# Nanobody variants against a Heyndrickxia decarboxylase

The target is 2-oxo-4-hydroxy-4-carboxy-5-ureidoimidazoline decarboxylase from Heyndrickxia.

Target sequence: MMLTIHELNQATQDEFVEQLGGIFEHSPWIPKKAAFFRPFSSLDELHRTMVQIVENSGEDLKLALIREHPNLGERIAMSEDSVSEQKGAGLCDLTRDEYEKFKTANAQYMEKFGFPFILAVRGKNKGQIYGAMLARLDNSREEEIETALQQIYQIAYFRLEELFRTSIENERMEDHEFRSAE

Starting nanobody, numbered sequentially along the chain: EVQLLESGGGEVQPGGSLRLSCAASGFTLSDSWDSWYRQAPGKQREWVSVIFDDGSTMYAESVKGRFTISRDNAKNTLYLQMSSLRAEDTAVYYCVRIERGGILPGGSFPQYWGQGTLVTVKP

Predicted structure:
């Protein structure tokens, strides 16, 4: 089964919401409203529309969206057993001192803002992640709400890319296999 | 019997303002997604604005900052406040109620349309 923008434009609302259900954590209200704006011409247009839906929502919905996302600092801090076992995830190389630094920074973040620390981690190393935590601790609450939302939008874009890239890759492989049978 | 009746159209000079109203009967607007569409002579109908059931609003890029959609649930009336009008805003404007609970084949929502009101912005 391939997913394309054309297929999303033709889907039922239930199918559309289901297909995009992983783009924003536990927030089906976003793709539900996005379906109103079909047809979309591109991944970028779909992403912009979903971002605008969030941007035009009230602060209560924005905070709910932020709170639905996993707290990166808590996952890092709670992985002490995984650190003992080593070698699972991209962050499995933290020393005990590094874990304690992440744990401390996460506790400070939660105390100051009252919502999870969210960071799009693709292409970042542990030092960049820790630096981002420290830098964002200096933000006001209003600034940090906006920063967290921008991270969520970037995560959503990566998830959309992956969803369509897998479909594009499958189409290319099917074409290659078909031609290879010559 | 669901009825939507637009009013407030007319002629206006460029830069002028108009307020369109859409009176609804036979249902209550508070739980629907309500929108305005327009159709210029010889052109396809285009979306202008929507107000969702949670009160959030969105606008076509061509009207952002100039048009404001709102509704008065006590009067069961939808409004479009139009300002800084341009010649390209000339069109018949339609009030549209969108029923959230129904889905047609192809993913569209059941819609109820008004008869339209003409807005003419003189060049």
């Amino acid at each position: 089964m391939m997913l394309t923008i054309h297929e999303l434009n033709q889907a039922t609302q239930d199918e559309f919401v289901e297909q995009l259900g992983g783009i924003f954590e536990h927030s089906p209200w976003i793709p539900k409203k996005a379906a109103f704006f079909r047809p979309f011409s591109s991944l970028d247009e779909l992403h912009r529309t979903m971002v605008q839906i969030v941007e035009n929502s009230g602060e209560d919905l924005k905070l709910a969206l932020i709170r639905e996302h996993p707290n990166l600092g808590e996952r890092i801090a709670m992985s002490e057993d995984s650190v003992s076992e080593q070698k699972g995830a991209g962050l499995c190389d933290l020393t005990r001192d590094e874990y304690e630094k992440f744990k401390t920074a996460n506790a400070q973040y939660m105390e100051k803002f009252g919502f999870p620390f969210i960071l799009a981690v693709r292409g970042k190393n542990k030092g960049q992640i820790y630096g981002a935590m420290l830098a964002r601790l200096d933000n006001s609450r209003e600034e940090e709400i906006e920063t967290a939302l921008q991270q969520i939008y970037q995560i959503a874009y990566f998830r959309l890319e992956e969803l369509f890239r897998t479909s594009i890759e499958n189409e290319r492989m099917e074409d290659h296999e078909f031609r290879s049978a010559e | 019997e669901v009825q939507l009746l637009e009013s407030g159209g007319g002629e206006v000079q460029p830069g002028g303002s108009l307020r369109l109203s859409c009176a609804a009967s036979g249902f209550t607007l508070s739980d629907s997604w309500d929108s305005w569409y327009r159709q210029a002579p010889g052109k396809q109908r285009e979306w202008v604005s929507v107000i969702f059931d949670d009160g959030s609003t969105m606008y076509a890029e061509s009207v952002k900052g100039r048009f404001t959609i709102s509704r008065d649930n006590a009067k069961n009336t939808l409004y479009l406040q139009m300002s800084s009008l341009r010649a390209e805003d000339t069109a018949v404007y339609y009030c549209v109620r969108i029923e959230r609970g129904g889905i047609l084949p192809g993913g569209s929502f059941p819609q109820y349309w008004g008869q339209g009101t003409l807005v003419t912005v003189k060049p």

Every structure and binding outcome here is a computational prediction, and none comes from an assay.

## Gly101Asp

Q: Rank Gly101Asp, in the binder's CDR3, against the starting sequence: which binds the target more strongly?

A: The mutant is predicted to be far stronger. Gly101 has no stable contact, whereas Asp101 forms a salt bridge with target Lys32. Pairing opposite charges plausibly explains the gain. This mutant becomes the parent sequence, the design on which further replacements are made.

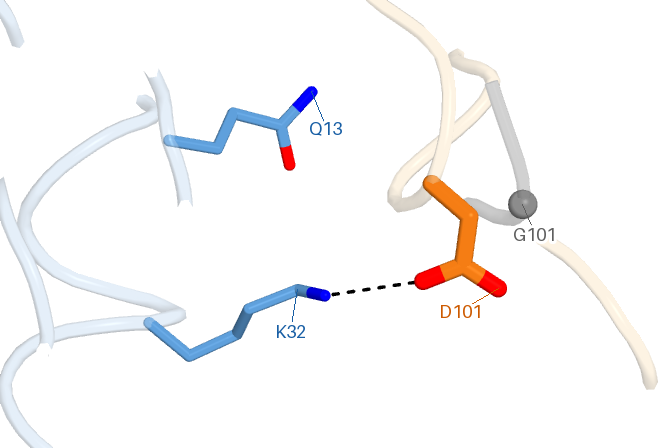
Gly101Asp beside target Gln13 and Lys32, with the old residue gray, the new side chain orange and target residues blue. Dashes in these pictures mark polar contacts in a single prediction; the text counts only contacts that most of the models share.

## Ser56Ile and Met58Phe

Q: Would you expect Ser56Ile with Met58Phe, both in CDR2, to loosen the binder's hold?

A: No, the predicted hold is about the same. Ile56 trades serine's hydrogen bond to target Lys33 for packing against target Lys33, Asn56 and Ser57. Phe58 meets target Phe37, Gln52, Ile53 and Asn56, just as methionine does. Both replacements could be neutral, or they could cancel. The pair is not kept.

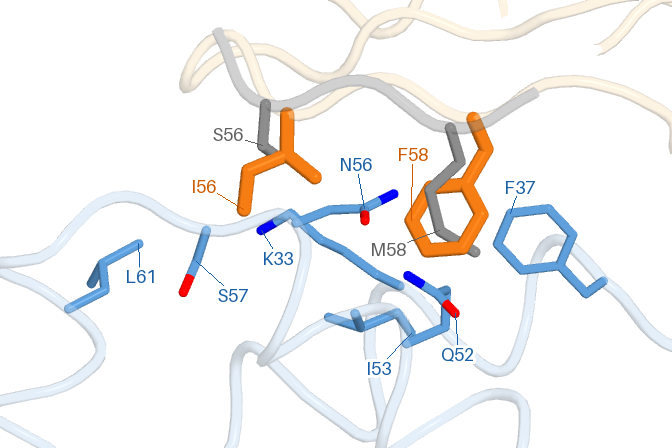
Ser56Ile and Met58Phe with target Lys33, Phe37, Gln52, Ile53, Asn56 and Ser57.

## Ser56Ile

Q: With Ser56Ile alone, is binding tightened or loosened?

A: Tightened, by the look of the prediction. Ile56 lies against target Trp29, Lys33, Asn56 and Ser57, and the backbone of binder Thr57 gains a hydrogen bond to target Asn56. This broader packing seems to outweigh serine's lost hydrogen bond, and it implies that Met58Phe cancels the benefit in the paired mutant. Ile56 joins the parent sequence.

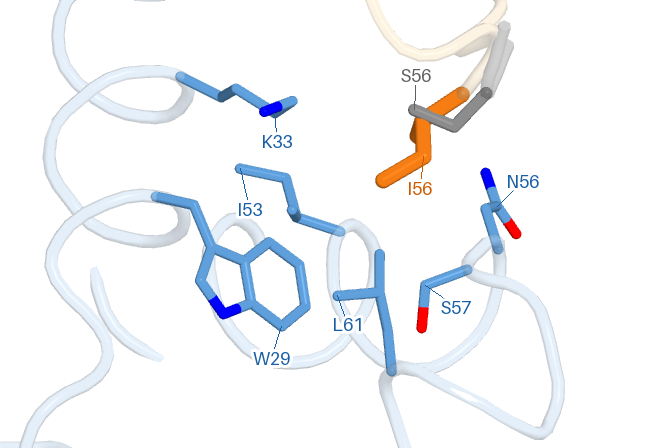
Ser56Ile with target Trp29, Lys33, Asn56 and Ser57.

## Ser35Phe

Q: Which binds more strongly, the CDR1 mutant Ser35Phe or the parent sequence?

A: The parent sequence, by a wide predicted margin. Ser35 only grazes target Phe36. Phe35 presses against target Phe36 and Phe37, but the binder shifts. Although new contacts form, binder Trp33 leaves target Lys32, Val50 leaves target Phe36, and Asp54 loses its salt bridge to target Lys33. The ring probably needs more room than the original fit allows, so Ser35 stays.

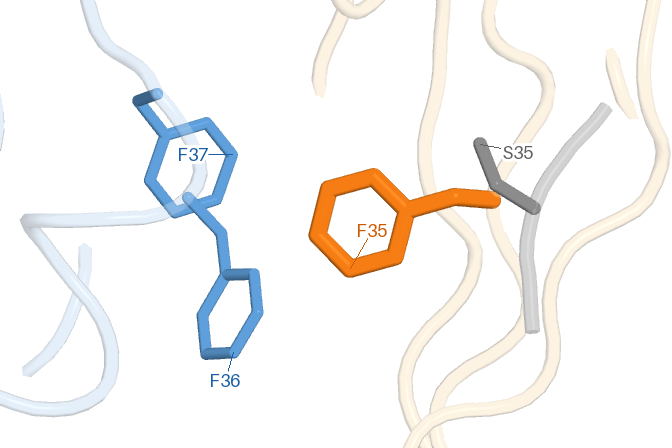
Ser35Phe with target Phe36 and Phe37.

## Phe52Ser and Asp101Ile

Q: Would you expect Phe52Ser in CDR2, together with Asp101Ile, to loosen the hold?

A: Yes, the predicted hold is far looser, and the pair is dropped. In the parent sequence, Phe52 rests on target Lys33 and Phe37, while Asp101 now only brushes target Gln13 and Lys32. The mutant cannot be placed reliably on the target, so its contacts are unknown. Losing the ring, the charge or both could be responsible.

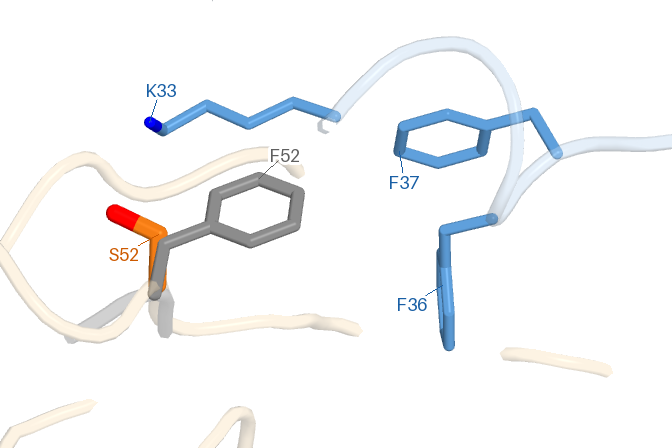
Phe52Ser laid onto the earlier design's pose, with target Lys33, Phe36 and Phe37.

## Ser108Asn

Q: With Ser108Asn in CDR3, is binding tightened or loosened?

A: Seemingly neither, as modelled. Neither serine nor asparagine keeps a lasting contact with the target in this comparison, so exchanging these polar side chains probably changes little. Ser108 remains.

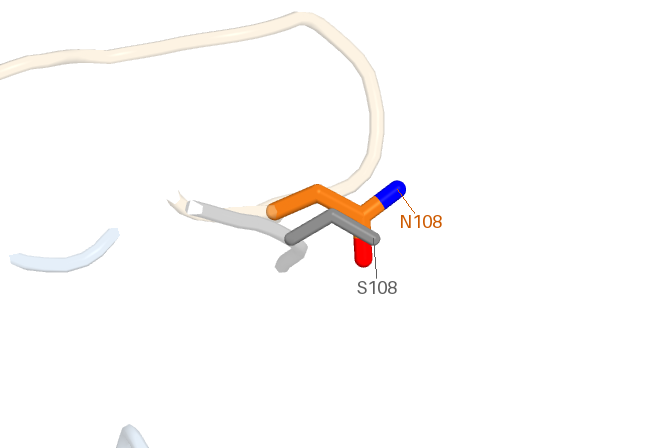
Ser108Asn, with no target residue near enough to be drawn.

## Gly107Asn

Q: Rank Gly107Asn, in CDR3, against the parent sequence: which binds more strongly?

A: Neither; they look equivalent in the prediction. Gly107 hydrogen-bonds through its backbone to target Arg38. Asn107 leans on that arginine and bonds to its backbone, while binder Gly106 gains a backbone hydrogen bond with target Gln10. The added contacts bring no evident advantage, and Gly107 is retained.

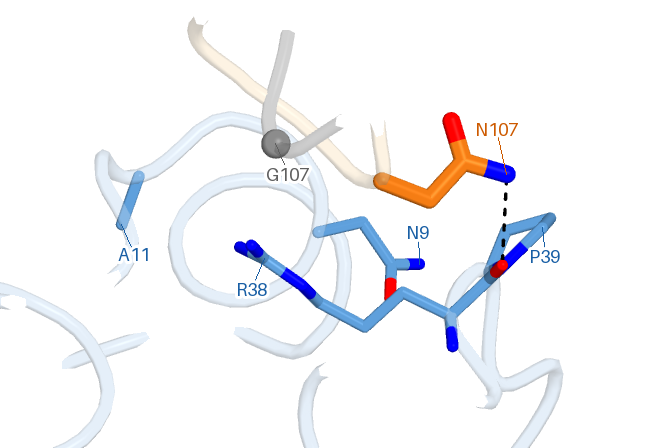
Gly107Asn with target Asn9, Ala11, Arg38 and Pro39.

## Gly106Ala

Q: Would you expect Gly106Ala, in the same loop, to loosen the hold?

A: No, the computed hold is essentially unchanged. Gly106 skims target Asn9 and Gln10, whereas alanine settles against target Gln10 and Ala11. Binder Gly107 meanwhile loses its hydrogen bond to target Arg38, which may offset the new packing. The parent sequence keeps Gly106.

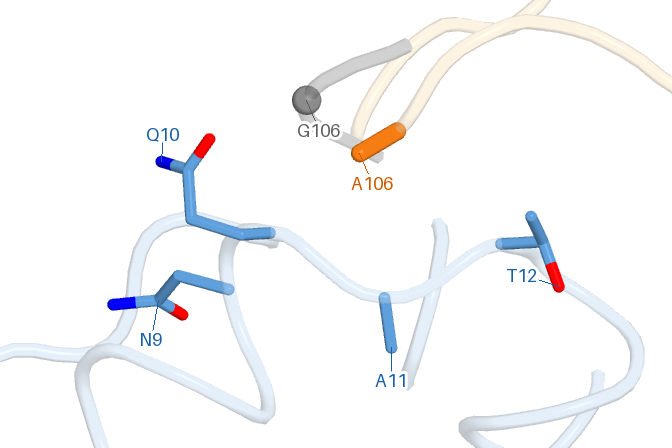
Gly106Ala with target Asn9, Gln10, Ala11 and Thr12.

## Phe52Asp and Ile98Leu

Q: With Phe52Asp in CDR2 and Ile98Leu in CDR3, is binding tightened or loosened?

A: Greatly loosened, according to the prediction. In the parent sequence, Phe52 covers target Lys33 and Phe37, and Ile98 touches target Phe36. No dependable bound arrangement emerges for the mutant. A carboxylate would poorly replace a ring against this aromatic surface, but its effect cannot be separated from leucine's. Neither replacement is kept.

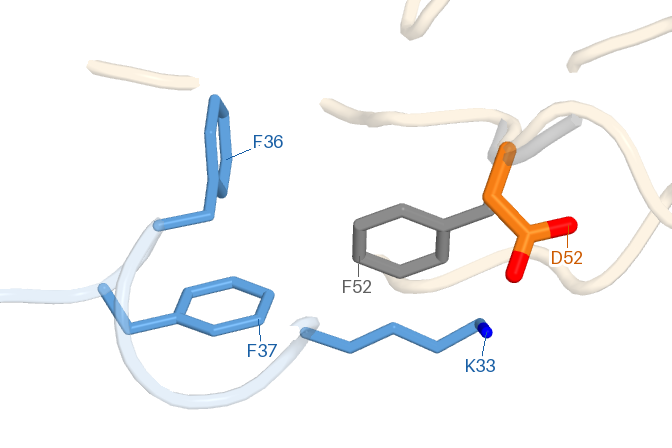
Phe52Asp laid onto the earlier design's pose, with target Lys33, Phe36 and Phe37.

## Ser32Tyr and Ile103Ser

Q: Rank Ser32Tyr in CDR1 plus Ile103Ser in CDR3 against the parent sequence: which binds more strongly?

A: The mutant appears stronger in the prediction. Binder position 32 has no persistent target contact as either serine or tyrosine. Ile103 sits against target Thr12, while Ser103 makes only glancing contact with target Thr12 and Asp14. These contacts do not explain the gain, and neither replacement can take the credit alone. Both enter the parent sequence.

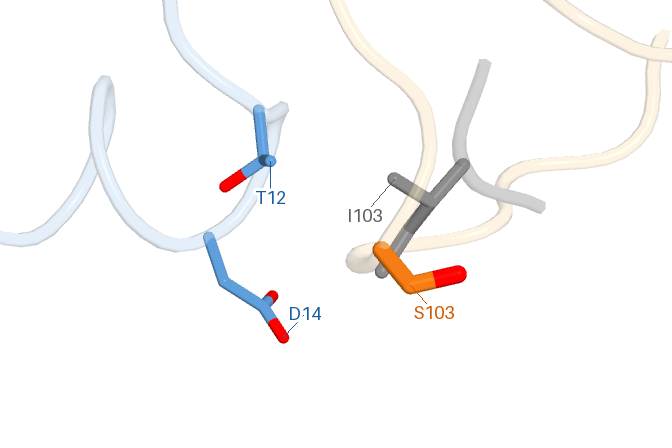
Ile103Ser with target Thr12 and Asp14.

## Arg100Tyr

Q: Would you expect Arg100Tyr, in CDR3, to loosen the hold?

A: No, the modelled hold stays much the same. Both side chains lie against target Gln13 and Lys32. Arginine forms a salt bridge with target Asp14 but also brings its positive charge near that lysine. Tyrosine hydrogen-bonds to Asp14 instead, so losing an attraction and a repulsion may balance out. Arg100 stays.

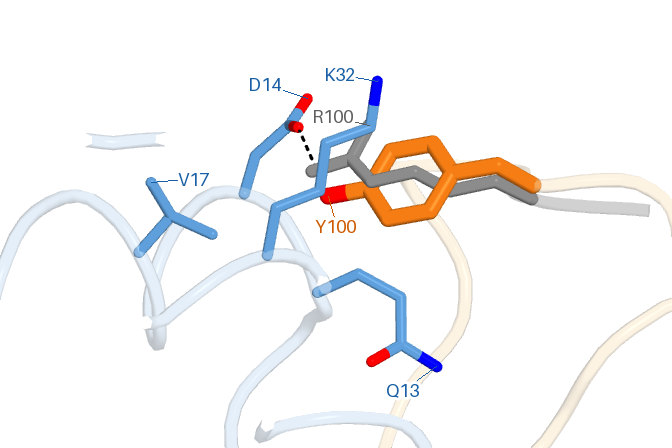
Arg100Tyr with target Gln13, Asp14, Val17 and Lys32.

## Leu104Ser

Q: With Leu104Ser in CDR3, is binding tightened or loosened?

A: Neither, the prediction suggests. Leu104 shares a backbone-to-backbone hydrogen bond with target Gln13, and Ser104 has no consistent contact. That bond may contribute little on its own. The parent sequence is unchanged.

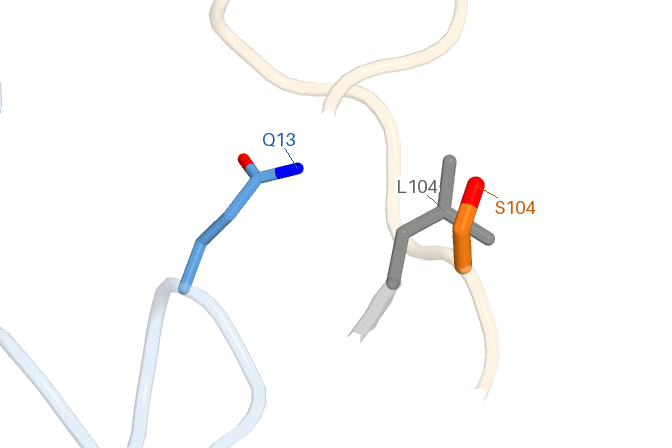
Leu104Ser with target Gln13.

## Ile56Asn

Q: Rank Ile56Asn against the parent sequence: which binds more strongly?

A: The parent sequence is predicted to bind more strongly. Its Ile56 spans target Trp29, Lys33, Asn56 and Ser57, whereas the binder's new asparagine keeps only the contact with Ser57. With both serine and asparagine ranking below isoleucine, this site seems to prefer nonpolar packing to a polar group. Ile56 is retained.

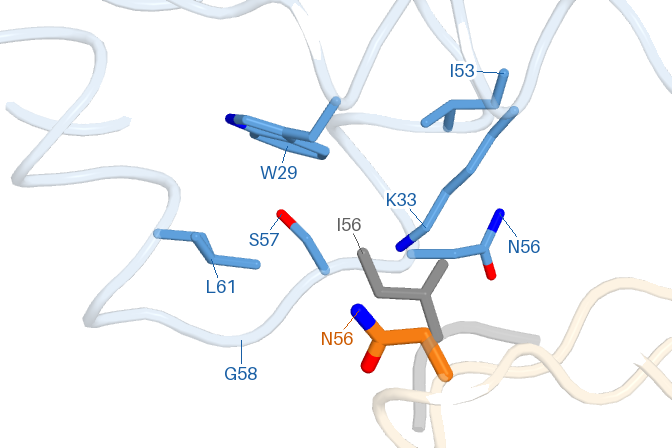
Ile56Asn with target Trp29, Lys33, Asn56 and Ser57.

## Ile98Asn

Q: Would you expect Ile98Asn to loosen the binder's hold?

A: No, the predicted hold is about level. Asparagine contacts target Phe36 as isoleucine does. Binder Val50 gains contact with target Phe37, and target Gln13 bonds to the backbone of binder Arg100 in place of Ser108. This tolerance hints that Phe52Asp is the costlier partner of Ile98Leu, although leucine is not tested alone. Ile98 remains.

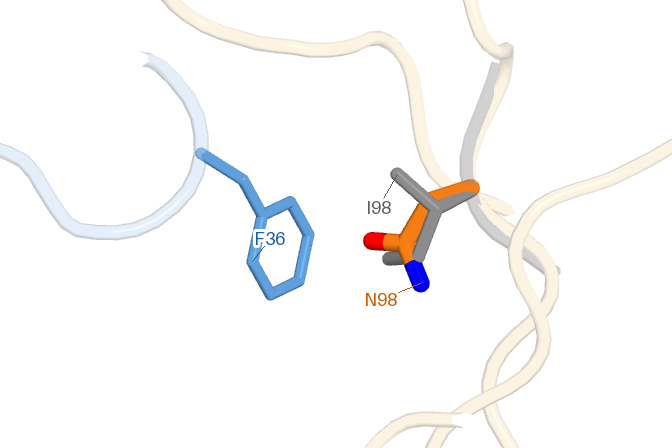
Ile98Asn with target Phe36.

## Met58His

Q: With Met58His, is binding tightened or loosened?

A: Loosened by a large margin, as computed. Met58 reaches target Phe37, Gln52 and Ile53. Histidine loses the contact with Ile53, and binder Ser108 loses its backbone hydrogen bond to target Gln13. Flexible, nonpolar methionine probably follows this surface better than a rigid, polar ring, and rigidity could also explain the apparent cost of Phe58. Met58 stays.

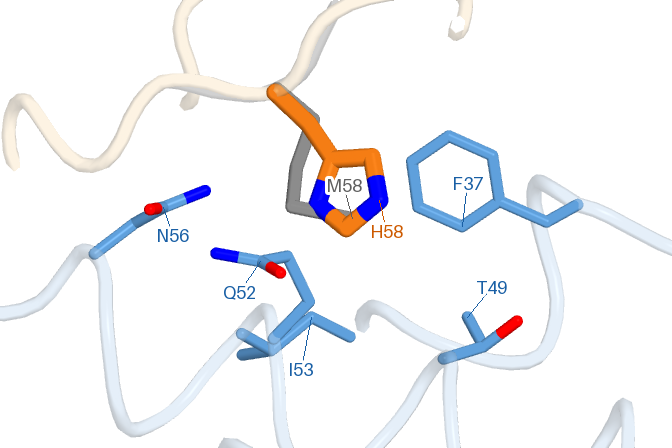
Met58His with target Phe37, Thr49, Gln52, Ile53 and Asn56.

## Leu104Asn

Q: Which binds more strongly, Leu104Asn or the parent sequence?

A: Neither; their predicted binding looks equivalent. Asn104 preserves leucine's backbone hydrogen bond with target Gln13. Together with the serine mutant, this suggests that the side chain here matters little. Leu104 is kept.

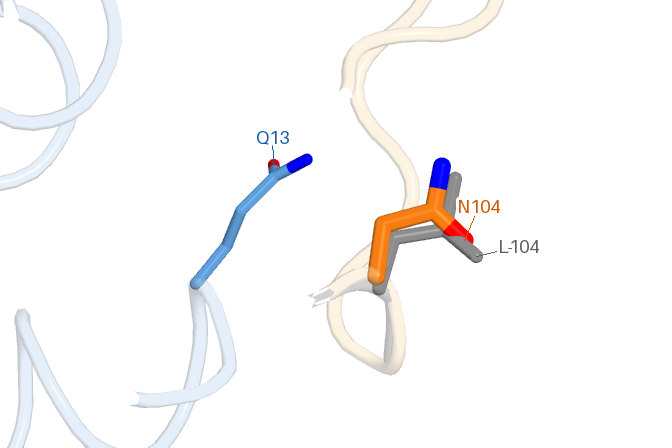
Leu104Asn with target Gln13.

## Phe52Trp

Q: Would you expect Phe52Trp to loosen the hold?

A: Yes, it is predicted to loosen. Tryptophan still meets target Lys33 and Phe37, but nearby contacts disappear. Binder Trp33 parts from target Lys33, Ile56 parts from target Trp29, and Thr57 loses its hydrogen bond to target Asn56. The larger ring may disturb its neighbours' fit, and Phe52 is retained.

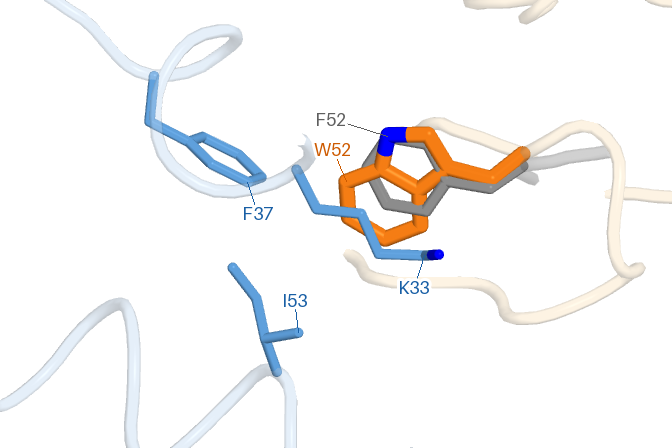
Phe52Trp with target Lys33, Phe37 and Ile53.

## Gly101Asp, Ser56Ile, Ser32Tyr and Ile103Ser together

The best design in the series carries these replacements. It is predicted to bind far more strongly than the starting sequence, and its interface is modelled with confidence.

Final sequence: EVQLLESGGGEVQPGGSLRLSCAASGFTLSDYWDSWYRQAPGKQREWVSVIFDDGITMYAESVKGRFTISRDNAKNTLYLQMSSLRAEDTAVYYCVRIERDGSLPGGSFPQYWGQGTLVTVKP

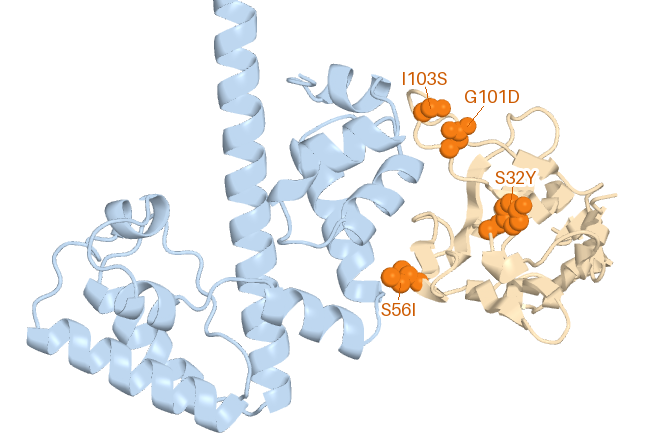
The whole final complex, with the target pale blue, the binder pale orange and side chains that differ from the start as orange spheres.

## What this target wants from a binder

The predictions favor a nonpolar cover over the target helix bearing Lys33, Phe36 and Phe37, supplied by binder Trp33, Trp47, Val50, Phe52, Met58, Ile98 and Phe109. Among the side chains tried, they prefer phenylalanine at binder position 52, branched, nonpolar isoleucine at 56 and flexible methionine at 58. Position 98 also accepts asparagine.

Around that core, the models place acidic residues near the target's lysines. Binder Asp54 pairs with target Lys33, and aspartate is strongly favored over glycine at 101. Its salt bridge to target Lys32 may not be the whole reason, because in the final model Asp101 instead bonds through its backbone to target Gln13. Much of CDR3 likewise uses its backbone to meet target Gln10, Ala11, Gln13, Asp14 and Arg38, which may explain the tolerance at binder positions 104 and 106 to 108. Tyr32 and Ser103 are favored as a pair, for no clear structural reason.

The predictions argue against a bulky ring at binder position 35, tryptophan at 52, small polar residues at 56 and rings at 58, especially histidine. Removing the ring at 52 also looks risky, though that evidence comes only from paired replacements. Added contacts alone are a poor guide, so check whether a new side chain lets its neighbours keep theirs.